Client: How does a binder grip a surface where apolar and aromatic side chains lie among lysines and arginines, and a helix runs beside a strand? My target is a PD(D/E)XK endonuclease domain-containing protein from Erythrobacteraceae, and I have a 72-residue minibinder.

Target: MRSSTREKILEHRFLAEVASELWRRQAFDFSIARGEVDDGGYDVIIEVGKVVRHIQLKAKHVKGRTTRYGIQIALTERTSGCVIVMVHDPKTLLIDRFHFLGGGPGKPLGELGDQPVKHTKGDADGVKAVRPGLRSVPLSKFTLVDDVSQLVEHLFGDETNRVALEHI

Starting binder: GVLRRNDDGTYTISVIVEDDKGIEVKTITAKGKTRDEAVTKAFMKAFEWMDKNKHKDNLREVIIRNTAEEDQ

Computed backbone of the complex, before any changes:
Amino acid sequence: MRSSTREKILEHRFLAEVASELWRRQAFDFSIARGEVDDGGYDVIIEVGKVVRHIQLKAKHVKGRTTRYGIQIALTERTSGCVIVMVHDPKTLLIDRFHFLGGGPGKPLGELGDQPVKHTKGDADGVKAVRPGLRSVPLSKFTLVDDVSQLVEHLFGDETNRVALEHI
Amino acid sequence: GVLRRNDDGTYTISVIVEDDKGIEVKTITAKGKTRDEAVTKAFMKAFEWMDKNKHKDNLREVIIRNTAEEDQ
Repeated sequence: MRSSTREKILEHRFLAEVASELWRRQAFDFSIARGEVDDGGYDVIIEVGKVVRHIQLKAKHVKGRTTRYGIQIALTERTSGCVIVMVHDPKTLLIDRFHFLGGGPGKPLGELGDQPVKHTKGDADGVKAVRPGLRSVPLSKFTLVDDVSQLVEHLFGDETNRVALEHI
Repeated sequence: GVLRRNDDGTYTISVIVEDDKGIEVKTITAKGKTRDEAVTKAFMKAFEWMDKNKHKDNLREVIIRNTAEEDQ
């Protein structure tokens, strides 16, 4: 399986798991949008009630050793942008856990620091150019999130509870 | 989108894919042994369909906007 195909399947699984959790909570007033504009800094948009999340997705193998991620700076300009690292089994593409970087629901992603990201492959002369729209952010700044239920709490908070409690 | 429990105990769900103007362009239906399986299958199918049709640059939504509850 090609890497780009694997990443698409992983994204689909992530979105389906979030949707399924929202259904379990009876938080039915939501939408999921794809249709990326490259300068936006995000892969997907999920809206639940009044909270809109612009999400940049990253992948990590369960046994992977990656400790830093290149994050698009444009994401900091979104009302409630965030980054989610999907820790997954590369054989099954099942998601084991997440790392979350973002503010609370409705709060923007903070500053990403000044650590630059360089291209992984040099040009014809072997020189690695800086990728100016990215910042390298250590995984230690992310919050470990055990499952999709906890992730939905981080993303949307009380918006997932308001629908469930509306008419009891 | 409507989730329905079938007579044989399985579940059927339909989800709607809309363009960026809110116009329905596709309805995806899936069946599962459990609620979670049916919902997961439906969304997986919807996203797969969207990827196959992504040449329509404005196609960006899978929308569940109503109180799409289990049909009791």

Consultant: It has to cover apolar surface while accommodating the charges nearby. Your binder's helix lays V39, F43, M44 and F47 against the target's helix and neighbouring strand, while its D36 and D51 form salt bridges with target R24 and R34. All structures and binding effects here are computed, not measured, and may be mistaken.

Client: With that design as the parent, what does V2A/D36T/F47N do?

Consultant: It scores far below the parent, with no reliable pose. Binder V2 has no lasting contact to lose, but D36T removes the charge that pairs with target R24, and F47N puts a small amide where a ring covers target H12, L15 and I32. Either loss could matter.

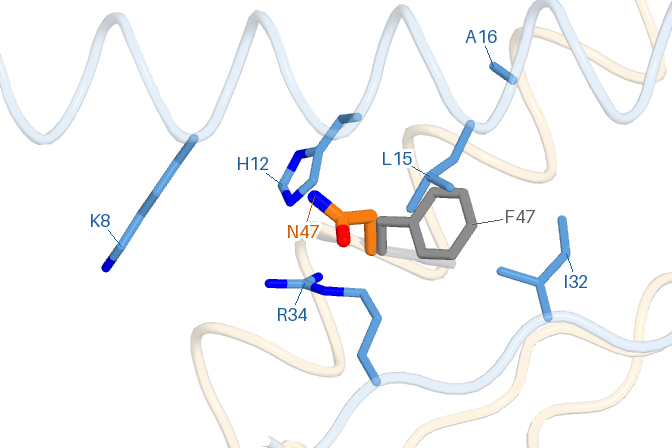
F47N overlaid on the parent's pose near target H12, L15 and I32, with the old side chain gray, the new one orange and target residues blue. Only one of the repeated predictions is pictured each time, with dashes for its possible hydrogen bonds; some don't hold up in repeat predictions, and the text doesn't count them.

Client: How about M44R/N66L?

Consultant: The variant is predicted to bind worse, and its placement is uncertain. Binder M44 rests against target H12, R13 and A16, so arginine there may be repelled by R13. N66, on the binder's fourth strand, only grazes target F28 and D29, but its replacement could contribute too.

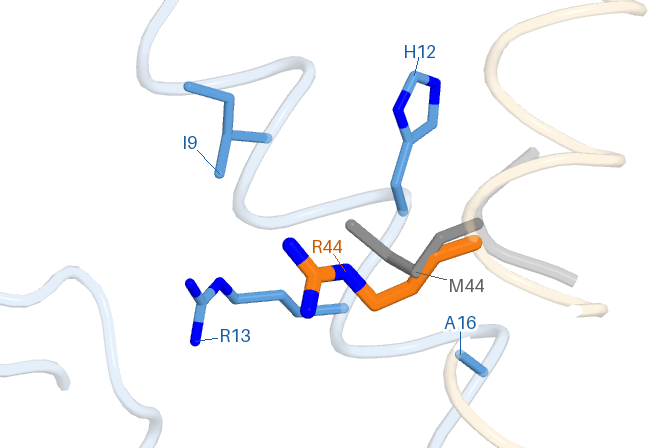
M44R beside target I9, H12, R13 and A16.

Client: And F43H/E48R?

Consultant: It underperforms badly in silico, without settling into a credible pose. Binder F43 covers target A16, A19 and F30, an apolar patch that probably suits the more polar histidine poorly. E48R also reverses a charge on the binder's helix near target H12.

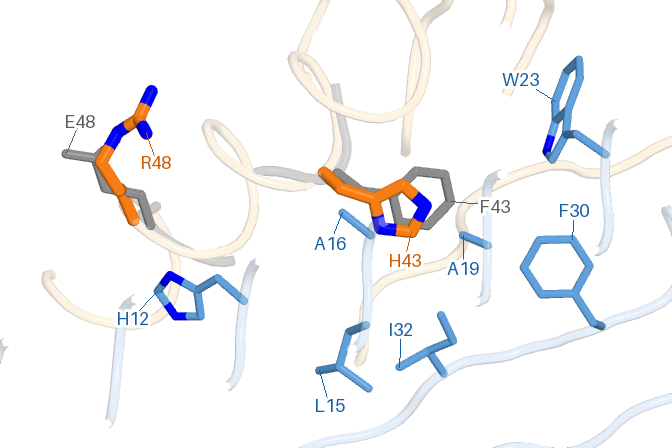
F43H/E48R overlaid on the parent's pose, with target H12, A16, A19 and F30.

Client: What happens with D51F/I64Y?

Consultant: The modelled interaction gets weaker, and no dependable pose emerges. Phenylalanine can keep neither binder D51's hydrogen bond to target H12 nor its salt bridge to R34. I64Y also adds bulk where the binder's strand brushes target F30 and S31.

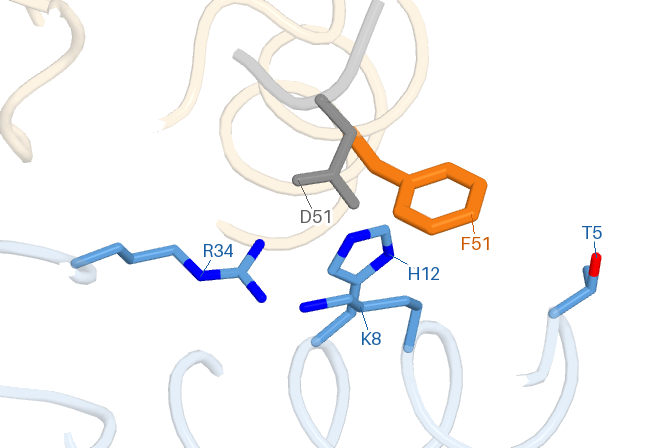
D51F among target K8, H12 and R34.

Client: What about I63V/I64V?

Consultant: It scores level with the parent, which stays. Both binder residues only skim the target's strand, around F30 to I32, before and after. Trimming a carbon from each apparently costs little.

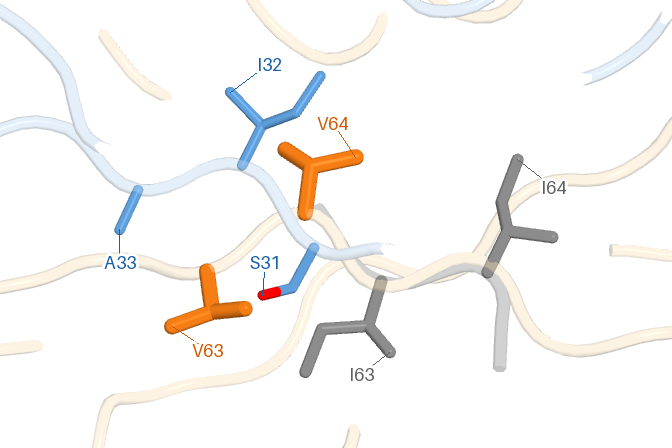
I63V/I64V near target S31, I32 and A33, with the old binder overlaid on the new pose.

Client: How does R60E/E61D/N66F fare?

Consultant: It scores below the parent. The new binder F66 nestles against target W23, F28 and F30, but binder I13 loses W23, and positions 60 and 61 give up their light contacts with target A33 to G35. The added aromatic packing seems not to cover those losses.

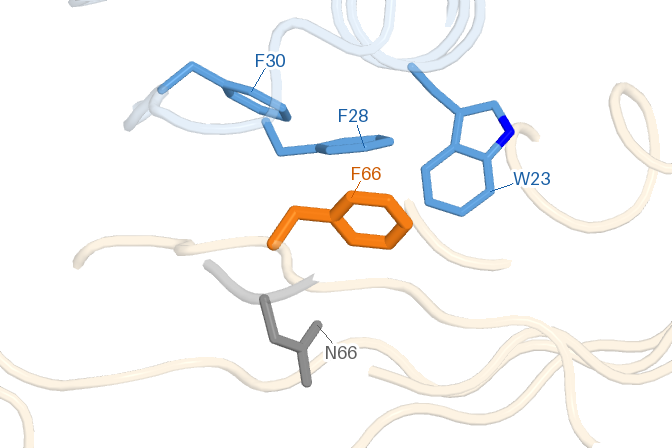
N66F with target W23, F28 and F30, the old binder overlaid on the new pose.

Client: And V39I/I64K?

Consultant: This pair is predicted to bind worse. Binder position 39 still meets target S20 and W23, position 64 still grazes F30 and S31, and binder R65 gains contact with target F28. The contacts don't explain the drop.

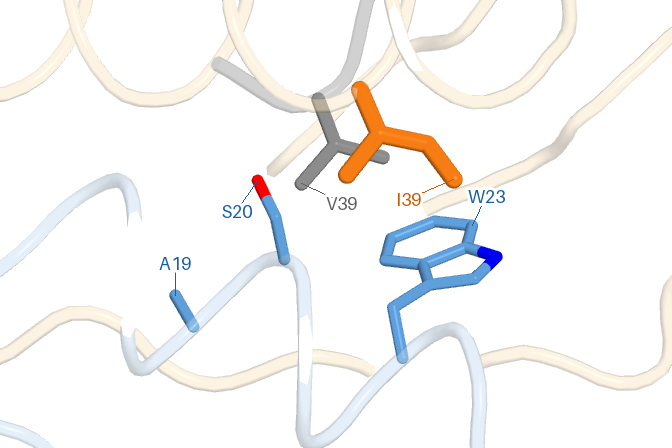
V39I beside target A19, S20 and W23.

Client: What does I13M/F43Y give?

Consultant: It outperforms the parent in silico and takes its place. The partners are unchanged: binder M13, on the second strand, lies against target W23, and Y43 covers A16, A19 and F30. Flexible methionine may fit better, or tyrosine's hydroxyl may help while its ring preserves the packing. The contacts don't decide between them.

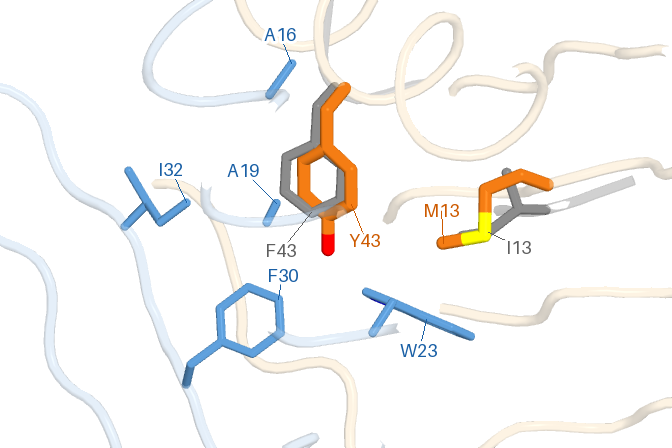
I13M/F43Y with target A16, A19, W23 and F30.

Client: On that parent, what about F47E/E61W?

Consultant: The modelled interaction gets much weaker, leaving no trustworthy pose. Binder E61 has no regular partner, whereas F47 covers target H12, L15 and I32. Burying a carboxylate there would be costly. Both polar replacements of F47 accompany large drops, though neither comes alone.

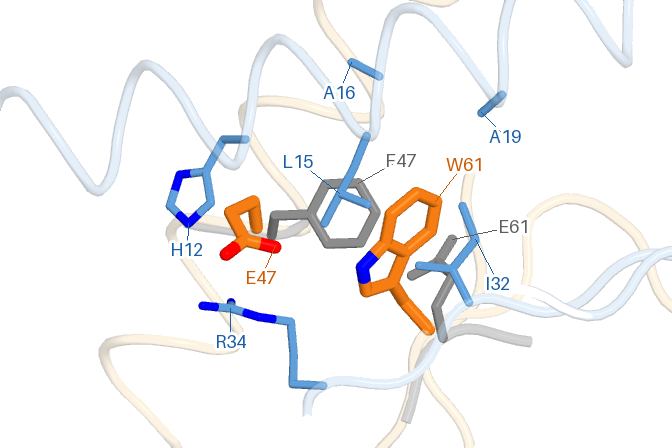
F47E/E61W overlaid on the parent's pose, with target H12, L15, I32 and R34.

Client: How does D51Q/R65T compare?

Consultant: It underperforms in silico. In this parent, binder D51 forms salt bridges with target K8 and R34 and a hydrogen bond with H12. Neutral glutamine touches K8 and hydrogen-bonds to R34, but cannot pair charges, a plausible cost. Binder T65 adds only glancing contacts with target W23, F28 and F30.

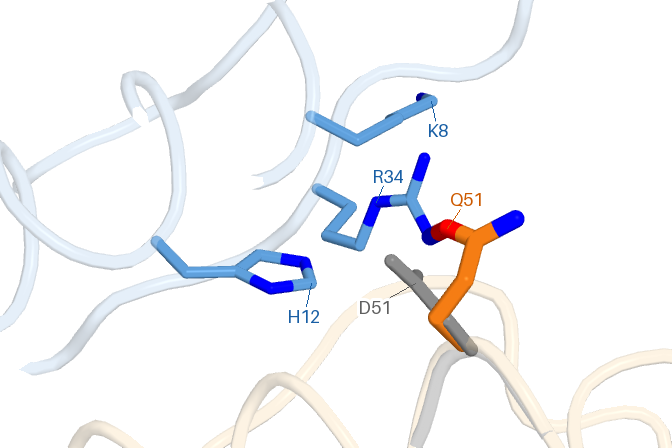
D51Q among target K8, H12 and R34.

Client: And M44A/R60M?

Consultant: The variant scores below the parent. Binder M44 presses on target R13 and A16, while alanine scarcely reaches H12 and A16, probably leaving a gap. M60, in a binder loop, picks up only faint contact with target A33 and R34.

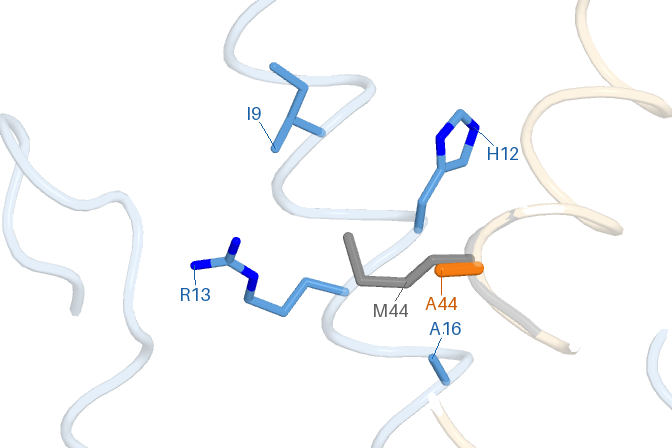
M44A beside target I9, H12, R13 and A16.

Client: What about M44F/R60K?

Consultant: It is predicted to bind better and becomes the parent. Binder F44 spreads over target I9, H12 and R13, where a broad ring may fill the space better than methionine. Binder K60 gains a backbone hydrogen bond with target E36, and T67 gains one with target F28, although binder D51 loses its bond to H12. With both regions changing, neither mutation gets sole credit.

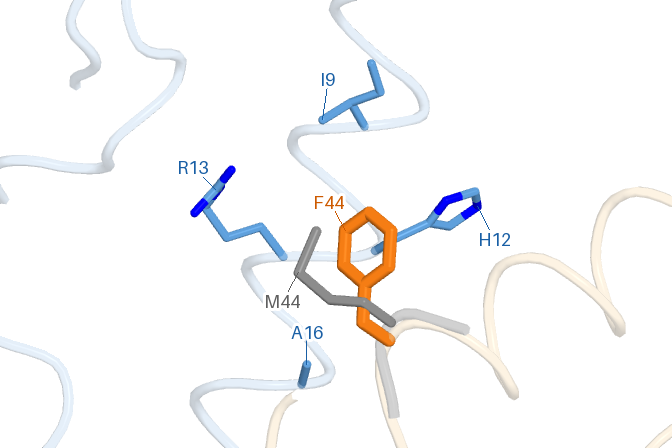
M44F against target I9, H12, R13 and A16.

Client: What comes of G1A/D36E/V62T?

Consultant: The modelled interaction gets stronger, so all three carry forward. Binder A1 still just brushes target W23, binder E36 keeps the salt bridge to R24, and T62 keeps the backbone hydrogen bond to R34. Elsewhere, binder K54 moves away from the like charge of target K8, and I63 settles on target S31, while the binder's N66 loses W23 and its T67 loses the bond to F28. Reduced repulsion may help, but the cause is unclear.

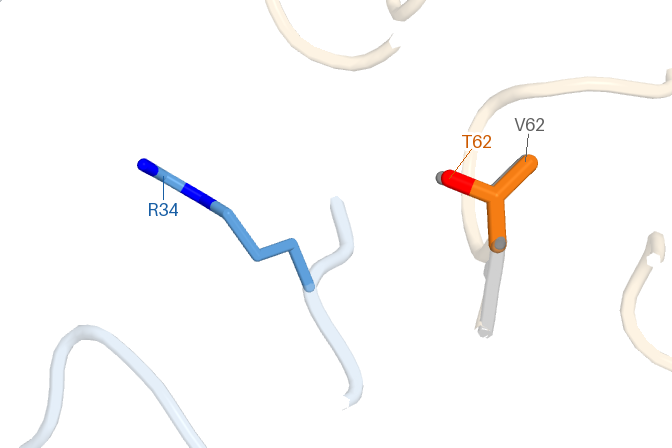
V62T next to target R34.

Client: How about T40I/R65L?

Consultant: It scores far below the parent. Binder T40 hydrogen-bonds to target S20, which isoleucine can only touch. L65 makes lighter contact with target S31 than R65 does. Binder K60 also loses its backbone bond to target E36, and K54 returns toward target K8, so the damage seems spread across the interface.

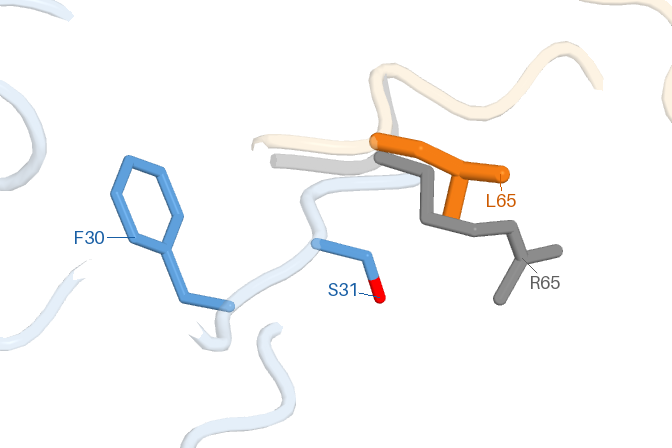
R65L near target F30 and S31.

Client: And E61V/I63G?

Consultant: Predicted binding is about unchanged, and the parent stays. The pose shifts, though. Binder positions 61 and 63 trade packing on target G35, S31 and A33 for backbone hydrogen bonds with I32 and F30. Binder I64 bonds to target F28, while the backbone bonds to target R34 and E36 disappear. The strand appears to slide into a comparable pairing.

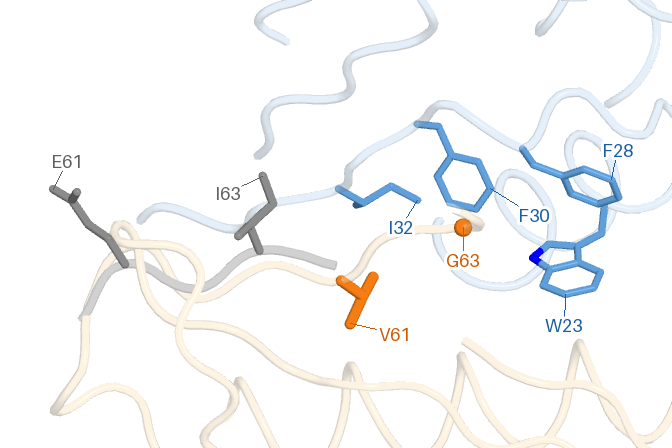
E61V/I63G with target F28, F30 and I32, the old binder overlaid on the new pose.

Client: What does Y43F/F44M do?

Consultant: It is predicted to bind far worse. In this parent, binder Y43 both touches and hydrogen-bonds to target W23; phenylalanine does neither, though it keeps A16, A19 and F30. Binder M44 meets target R13 and A16 but gives up I9 and H12, and K60 loses its backbone bond to target E36. This supports Y43 and F44 as a pair, without separating their contributions.

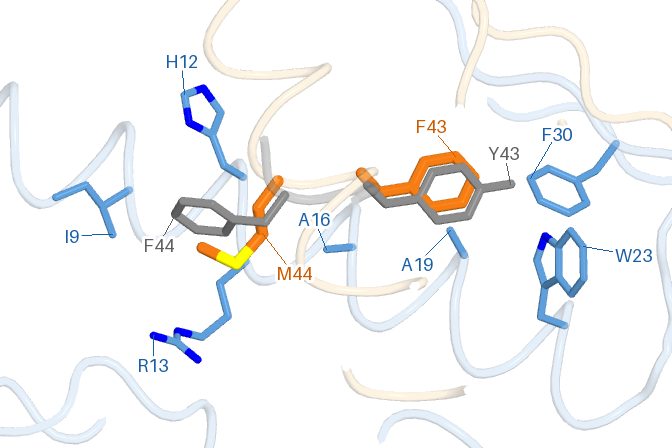
Y43F/F44M with target I9, H12, R13, A16, W23 and F30.

Client: Which design is best overall?

Consultant: The one carrying G1A/I13M/D36E/F43Y/M44F/R60K/V62T. It scores far above the start, with a confidently predicted interface.

Its sequence: AVLRRNDDGTYTMSVIVEDDKGIEVKTITAKGKTREEAVTKAYFKAFEWMDKNKHKDNLKETIIRNTAEEDQ

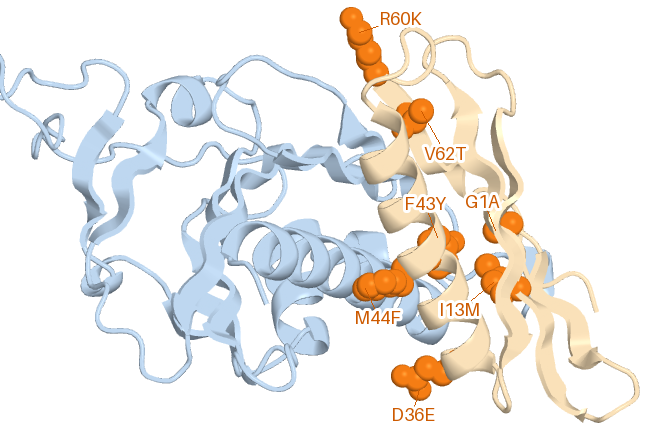
The final complex, with the target pale blue, the binder pale orange and side chains that differ from the start as orange spheres.

Client: So what does this target want?

Consultant: The predictions favor three aromatic residues on the binder's helix: Y43 over target A16, A19 and F30 with a hydrogen bond to W23, F44 over I9, H12 and R13, and F47 over H12, L15, A16 and I32. Binder L3, M13 and V39 add apolar contact around target W23.

At the rim, they favor an acid at binder position 36 for target R24, a hydroxyl at 40 for S20, and aspartate at 51, which ends up against H12. Binder residues 60, 62, 64 and 66 pair by backbone hydrogen bonds along target F30 to E36, and that stretch tolerates some side-chain changes.

Since the mutations come in groups, these preferences are inferences. They argue against polar replacements at binder position 47, histidine at 43, a tiny or positive side chain at 44, and removing the acids at 36 and 51 or the hydroxyl at 40.